Fitting a nanobody to the helices and loops of NosJ

The site on NosJ, a protein from Actinomycetes, posed a problem of mixed chemistry. Its helices set leucines and aromatic rings beside charged side chains and serines, and its loops were rich in proline. A binder had to cover nonpolar surface while giving partners to any polar groups it buried. All structures and binding outcomes described here are computer predictions, not measurements.

Target sequence: MTSQRTTPRTPDGVPDLQEELAGLLQEDDPRRRLDSLETVVVLSYFARQAPGRTLPELPDAPRTIEGWVTWADQRSSAS

Starting nanobody: QVQLQESGGGLVQAGGSLRLSCAASGNIAFNVNYGWYRQAPGKEREFVAAISGLGITKYADSVKGRFTISRDNAKNTVYLQMNSLKPEDTAVYYCASNNNKYWGQGTQVTVSS

This is the structural model for those sequences.
């Protein structure tokens, strides 16, 4: 059941996924194309967060921070 | 979809401790920050604590030094350790994830004087 009236927000200082990936990669442009090494860094981040979960293989992995955020949200939302 | 289930609430004396758990299931992928919120009767839901994917934490001023949020990624579980409990901590405690997109049903914590 979704909250009514107001939905509390995560307070400033706890980064969301885009902010975490931006900090991890030292990249402020969420649309810049990531190279293969940078993409492996993101894969490693997810591997530590969700051990045992299936991750995309490198050729199929998103290649932007924005793409990774969308990918993660879509997988969280899927039935 | 992500399902969250809180547990560990109950009745405890002032000065006591409780540990709340939030078990996540379903498509608990890859963009999961977690938060704990609480709502006392007649009050709006308020922030208690949050933790990011990399383990960065934040606390409401009213609970700093007494409450600790942590996560165990292997168990898909987030904890709230509550020490030095006070009657004003009495509330239903809610777990939330993914920037407050998913919420549990809450667990009651009652702190008697």
């Amino acid at each position: 059941m979704t909250s009514q009236r107001t939905t509390p927000r995560t307070p400033d200082g706890v980064p969301d996924l885009q902010e975490e990936l931006a900090g991890l990669l030292q990249e402020d442009d969420p649309r810049r194309r990531l190279d293969s090494l940078e993409t492996v860094v993101v894969l490693s981040y997810f591997a530590r967060q969700a051990p045992g979960r299936t991750l995309p293989e490198l050729p199929d992995a998103p290649r932007t921070i924005e793409g990774w955020v969308t990918w993660a949200d879509q997988r969280s939302s899927a039935s | 979809q992500v399902q969250l289930q809180e547990s560990g609430g109950g009745l405890v004396q002032a000065g006591g401790s409780l540990r709340l758990s939030c078990a996540a299931s379903g498509n608990i992928a890859f963009n999961v920050n977690y938060g704990w919120y609480r709502q006392a009767p007649g009050k709006e839901r308020e922030f208690v604590a949050a933790i990011s994917g990399l383990g960065i934490t934040k606390y409401a001023d009213s609970v700093k030094g007494r409450f600790t949020i942590s996560r165990d990624n292997a168990k898909n579980t987030v904890y709230l350790q509550m020490n030095s409990l006070k009657p004003e901590d009495t509330a239903v405690y809610y777990c939330a994830s993914n920037n407050n997109k998913y919420w549990g049903q809450g667990t009651q914590v009652t702190v008697s004087s």

Numbering runs sequentially along each chain rather than by an antibody scheme, and residues belong to the binder unless assigned to the target. Each variant was made from, and compared with, the best design so far, called the template.

The first edit, N31K, replaced a CDR1 asparagine that had no steady contact with the target. The variant was predicted to associate far less readily than the template. It had no reliable bound structure, so the contacts could not explain the loss.

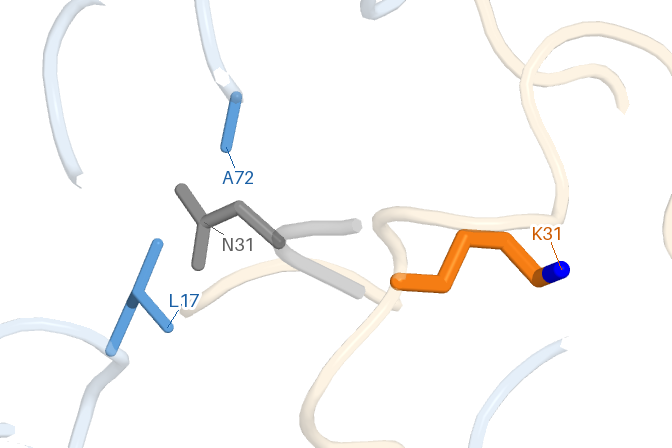
N31K near target L17 and A72, with the old side chain gray, the new one orange and the target's residues blue. Each close-up shows one of several predicted models, with close polar atoms joined by dashes; the discussion ignores those that don't recur across predictions.

N33F in CDR1 was paired with I56R in CDR2. N33 had grazed target P15 and D16, while I56 had rested on target P15. As a result of these edits, predicted affinity was lost. F33 met target P15, D16, L17 and E20, but R56 found no steady partner. Giving up a nonpolar contact or crowding the target's acidic groups with a ring could each have been costly.

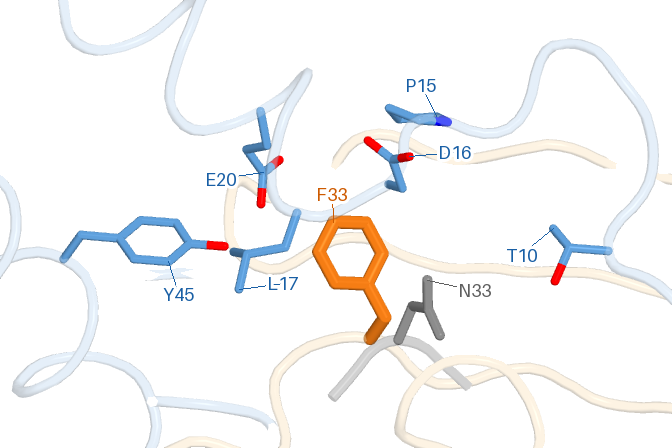
N33F with target P15, D16, L17 and E20.

A29P changed a CDR1 alanine with no lasting target contact. The substitution was predicted to reduce affinity. P29 reached target S76, but Q1 lost its backbone hydrogen bonds to target S76 and A78, and N27 lost its bond to target A78. Proline restricts the backbone and may have pulled these neighbors out of line.

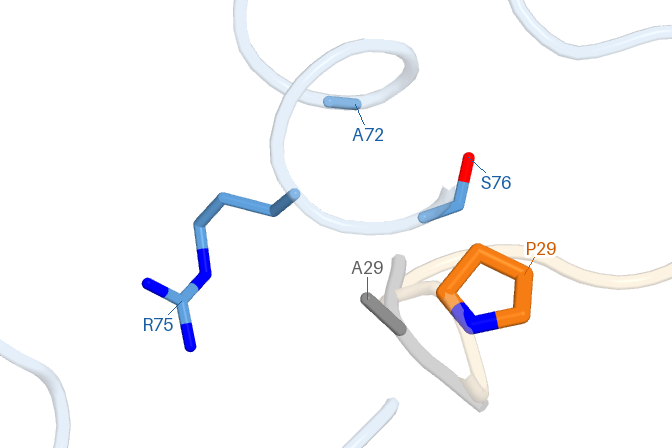
A29P with target A72, R75 and S76.

A50H enlarged a CDR2 residue that lay against target V14. The variant was expected to associate about as readily as the template and was not kept. Histidine still touched only target V14, suggesting that its polar ring added little to this contact.

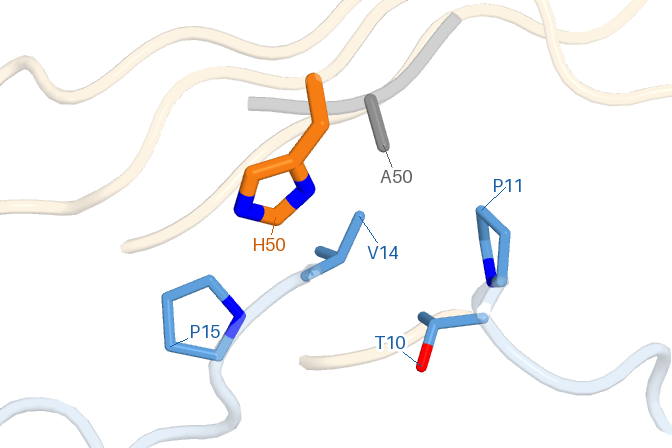
A50H with target T10, P11, V14 and P15.

F30Q in CDR1 came with N100I in CDR3. F30 had nestled among target F46, L55, W71, A72 and R75, whereas N100 had only brushed target T7, P8 and R9. With both edits, modelled affinity fell steeply, and no trustworthy complex emerged. Putting a polar amide in place of a ring in a largely hydrophobic pocket was the likelier cause, although neither edit was tested alone.

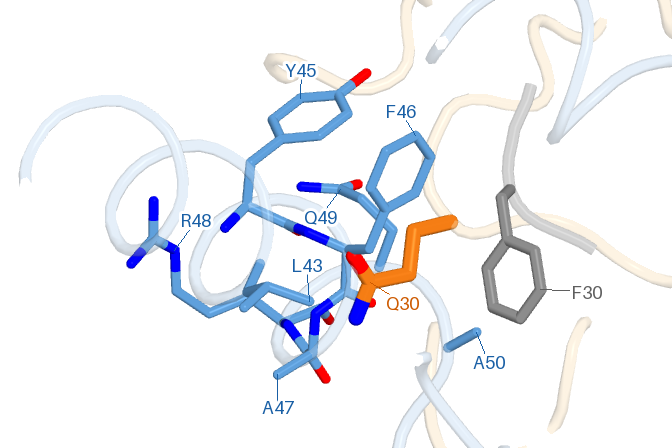
F30Q, with the variant laid onto the earlier design's pose, beside target Y45, F46, R48 and Q49.

A50I returned to the alanine beside target V14. The substitution enhanced predicted affinity, and this variant became the template. I50 kept that contact and extended to target T10 and P11. A branched hydrocarbon probably covered this loop better than a methyl group or a polar ring could.

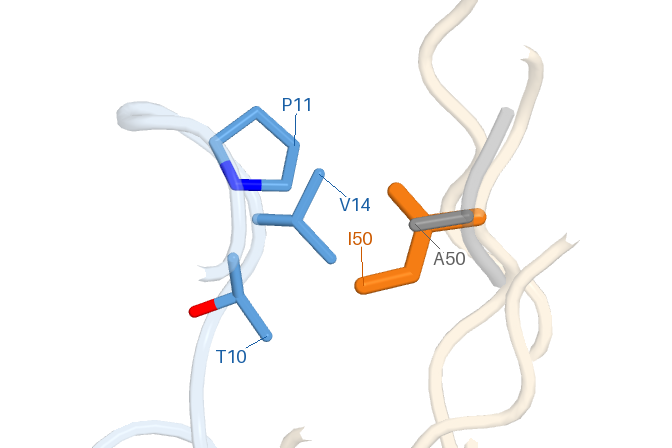
A50I with target T10, P11 and V14.

N99P altered a CDR3 residue in light contact with target T10 and D16. The variant was predicted to associate much less readily than the template. P99 still grazed target T10, I50 lost its contact there, and F30 gained a backbone hydrogen bond to target S76. These modest shifts hardly explained so large a loss, though proline may have strained CDR3.

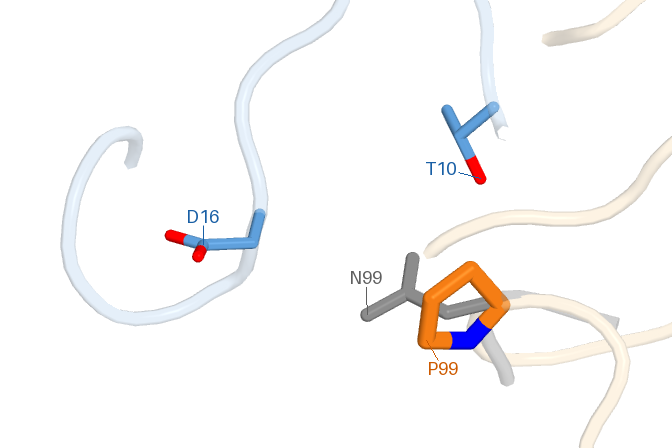
N99P with target T10 and D16.

A29L lengthened an alanine that, in this template, lay against target R53. As a result, computed affinity was neither gained nor lost, and the template stayed. L29 touched target F46 and L55 instead, while G26 formed a backbone hydrogen bond with target R53. The change seemed to trade one set of contacts for an equivalent one.

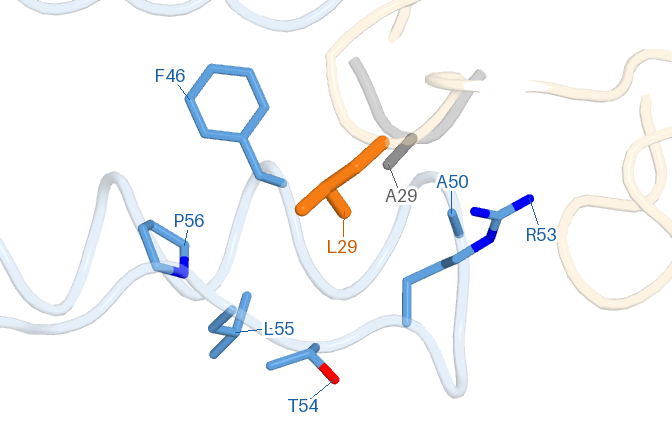
A29L with target F46, R53 and L55.

A29W was combined with N98H in CDR3. A29 had touched target R53, and N98 had hydrogen-bonded to target S76. The pair was roughly neutral for predicted affinity and was not carried forward. W29 lay against target A50 and R53, and H98 bonded to target D73 instead. Both positions apparently had room for alternatives, though opposing effects might have canceled.

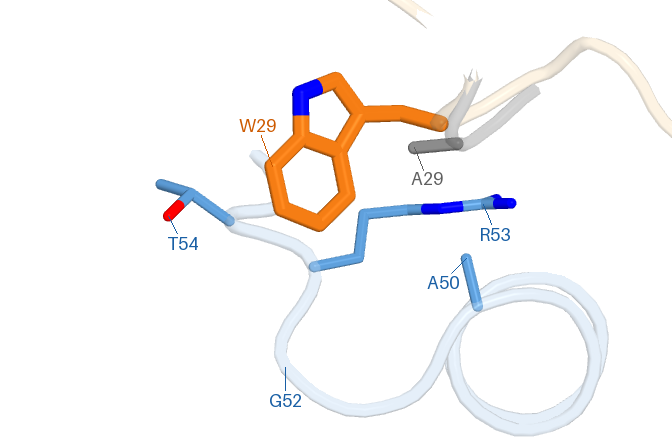
A29W with target A50, G52 and R53.

S52F replaced a CDR2 serine that touched target P15 and hydrogen-bonded to target E20. The variant was predicted to associate far less readily than the template, and its placement on the target was uncertain. Phenylalanine cannot donate a side-chain hydrogen bond, and its bulk probably crowded the carboxylate that the small hydroxyl had satisfied.

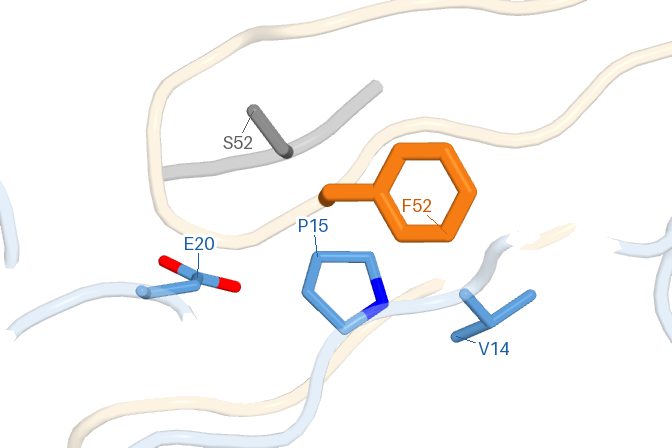
S52F with target V14, P15 and E20.

G53P changed the neighboring glycine, whose backbone hydrogen-bonded to target E20 and Q49. As a result, much of the predicted affinity was lost, and no dependable bound arrangement was found. Proline lacks a backbone NH and cannot adopt many of glycine's conformations, so it likely disrupted the turn that faced target E20.

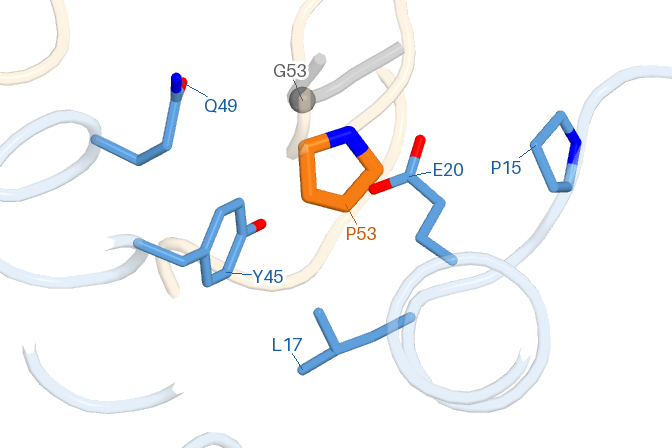
G53P with target E20, Y45 and Q49.

I50F put an aromatic ring where isoleucine had covered target T10, P11 and V14. The substitution was predicted to enhance affinity, and the variant became the template. F50 lay against target V14 and P15, while S52 gave up its contact with that proline. Elsewhere, Y102 gained a hydrogen bond to the backbone of target S77. Flat aromatic faces pair well with proline rings, which may explain the advantage over isoleucine.

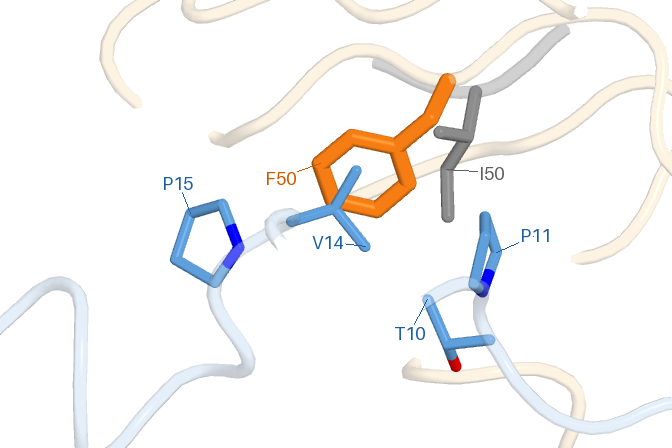
I50F with target T10, P11, V14 and P15.

N33D put a negative charge on a residue that skimmed target P15. The variant was expected to associate less readily than the template. D33 held no steady contact, and Y102 lost a hydrogen bond to target S76. Like the earlier phenylalanine, aspartate may have been a poor neighbor for the target's acidic D16 and E20, in this case through charge repulsion.

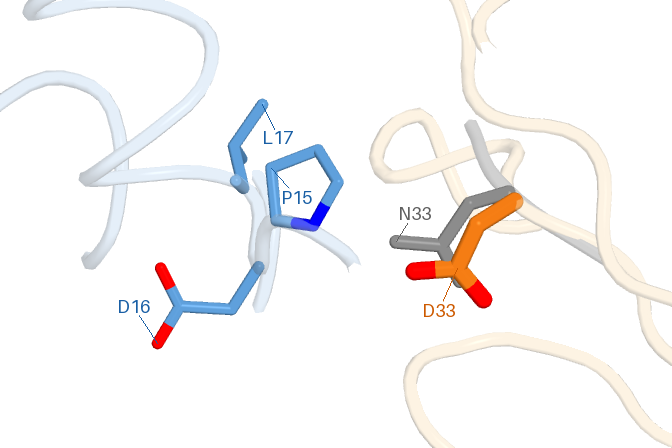
N33D with target P15, D16 and L17.

A29L was tried again on the F50 template, where alanine still touched target R53. Predicted affinity was essentially unchanged as a result, and alanine stayed. This time L29 met target L55 and P56. Its shifting partners suggested a permissive surface with no particular need for leucine.

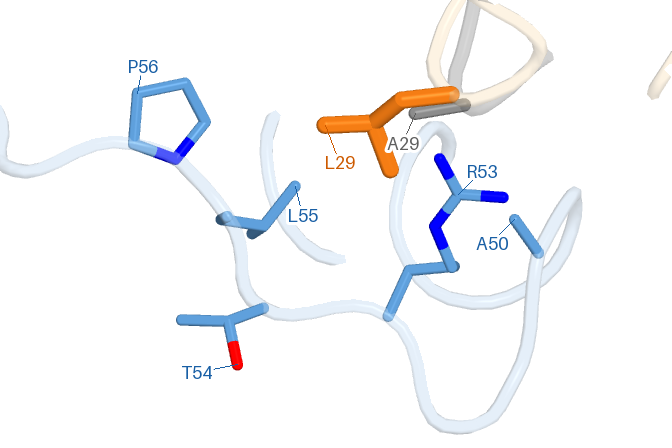
A29L with target R53, L55 and P56.

V32W in CDR1 was made together with N99S. V32 had touched target L17, Y45 and F46, and N99 had rested on target D16. The substitutions enhanced predicted affinity, and both entered the template. W32 contacted target L17, Y45 and A72, while S99 only skimmed target T10 and D16. A backbone hydrogen bond to target S76 also passed from Q1 to V2. The large indole plausibly filled the space between the target's helices, but its share of the gain could not be separated from the serine's.

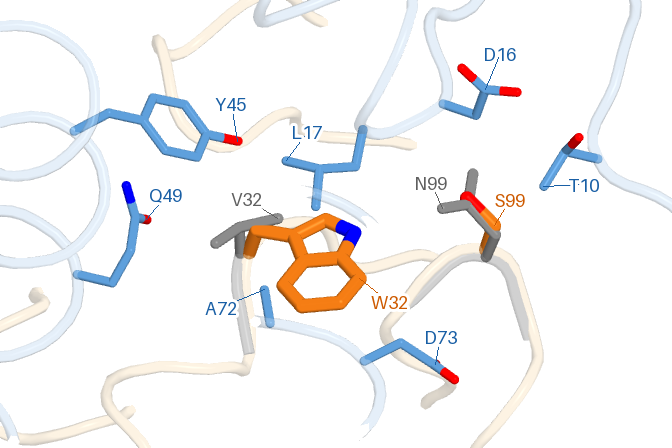
V32W and N99S with target T10, D16, L17, Y45 and A72.

N31R changed an asparagine that now brushed target Q49. The variant was predicted to associate about as readily as the template and was not kept. R31 hydrogen-bonded to the backbone of target S76, while V2 lost its hold on that residue, perhaps an even exchange. Lysine had fared much worse here on the starting design, so positive charge alone was unlikely to explain either result.

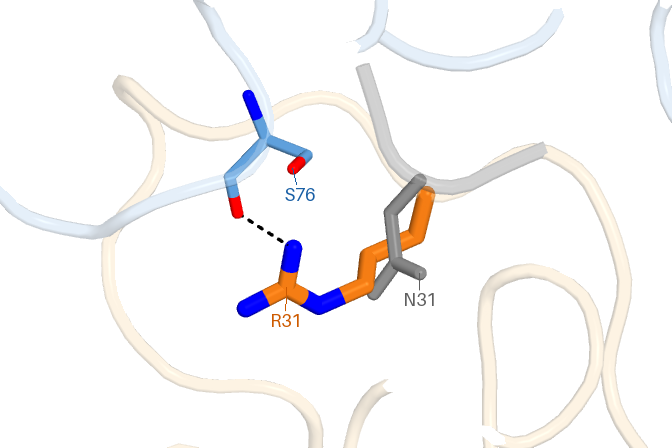
N31R with target S76.

N27M in CDR1 was paired with F50M. N27 had hydrogen-bonded to the backbone of target R75 and A78, and F50 had covered target V14 and P15. As a result of the pair, modelled affinity dropped sharply. M27 made only glancing contacts, V2 let go of target S76, and M50 shifted to target T10, P11 and V14. Losing the amide's bonds, the aromatic contact with proline, or both could have been responsible.

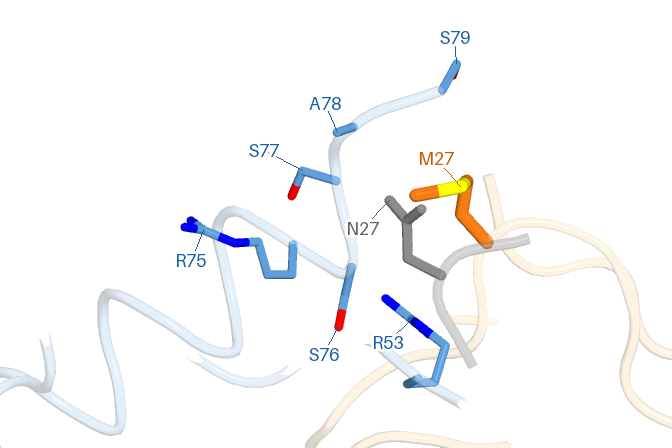
N27M with target R75, S76 and A78.

The best design overall carried V32W, A50F and N99S. It was predicted to bind far better than the starting nanobody, and its interface was modelled with confidence.

Final sequence: QVQLQESGGGLVQAGGSLRLSCAASGNIAFNWNYGWYRQAPGKEREFVAFISGLGITKYADSVKGRFTISRDNAKNTVYLQMNSLKPEDTAVYYCASNSNKYWGQGTQVTVSS

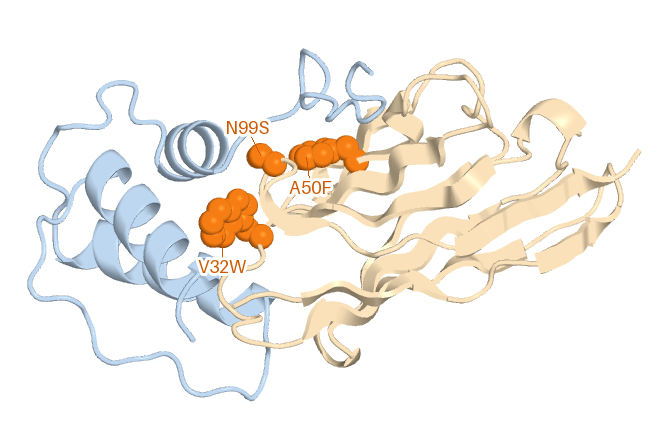
The final complex, with the target pale blue, the binder pale orange and the side chains that differ from the start as orange spheres.

For this target, the predictions favored nonpolar rings supported by well-placed hydrogen bonds. The clearest preference was at position 50, where phenylalanine against target V14 and P15 outdid isoleucine, which had outdone alanine. The favored design also set F30 among target F46, W71 and A72, and W32, introduced along with S99, against target L17 and Y45. Target E20 was best met by a small hydroxyl at 52 and the backbone of G53 and L54. Near the target's C-terminus, N27 and Y102 supplied hydrogen bonds and K101 formed a salt bridge with target D73, though none of these was changed alone.

The predictions argued against proline at 29, 53 or 99, a bulky ring at 52, aspartate at 33 and, on the starting design, lysine at 31. Paired edits also cautioned against giving up N27, F30 or I56. Larger hydrophobic side chains at 29 were tolerated but brought no predicted gain, so added contact alone was not enough.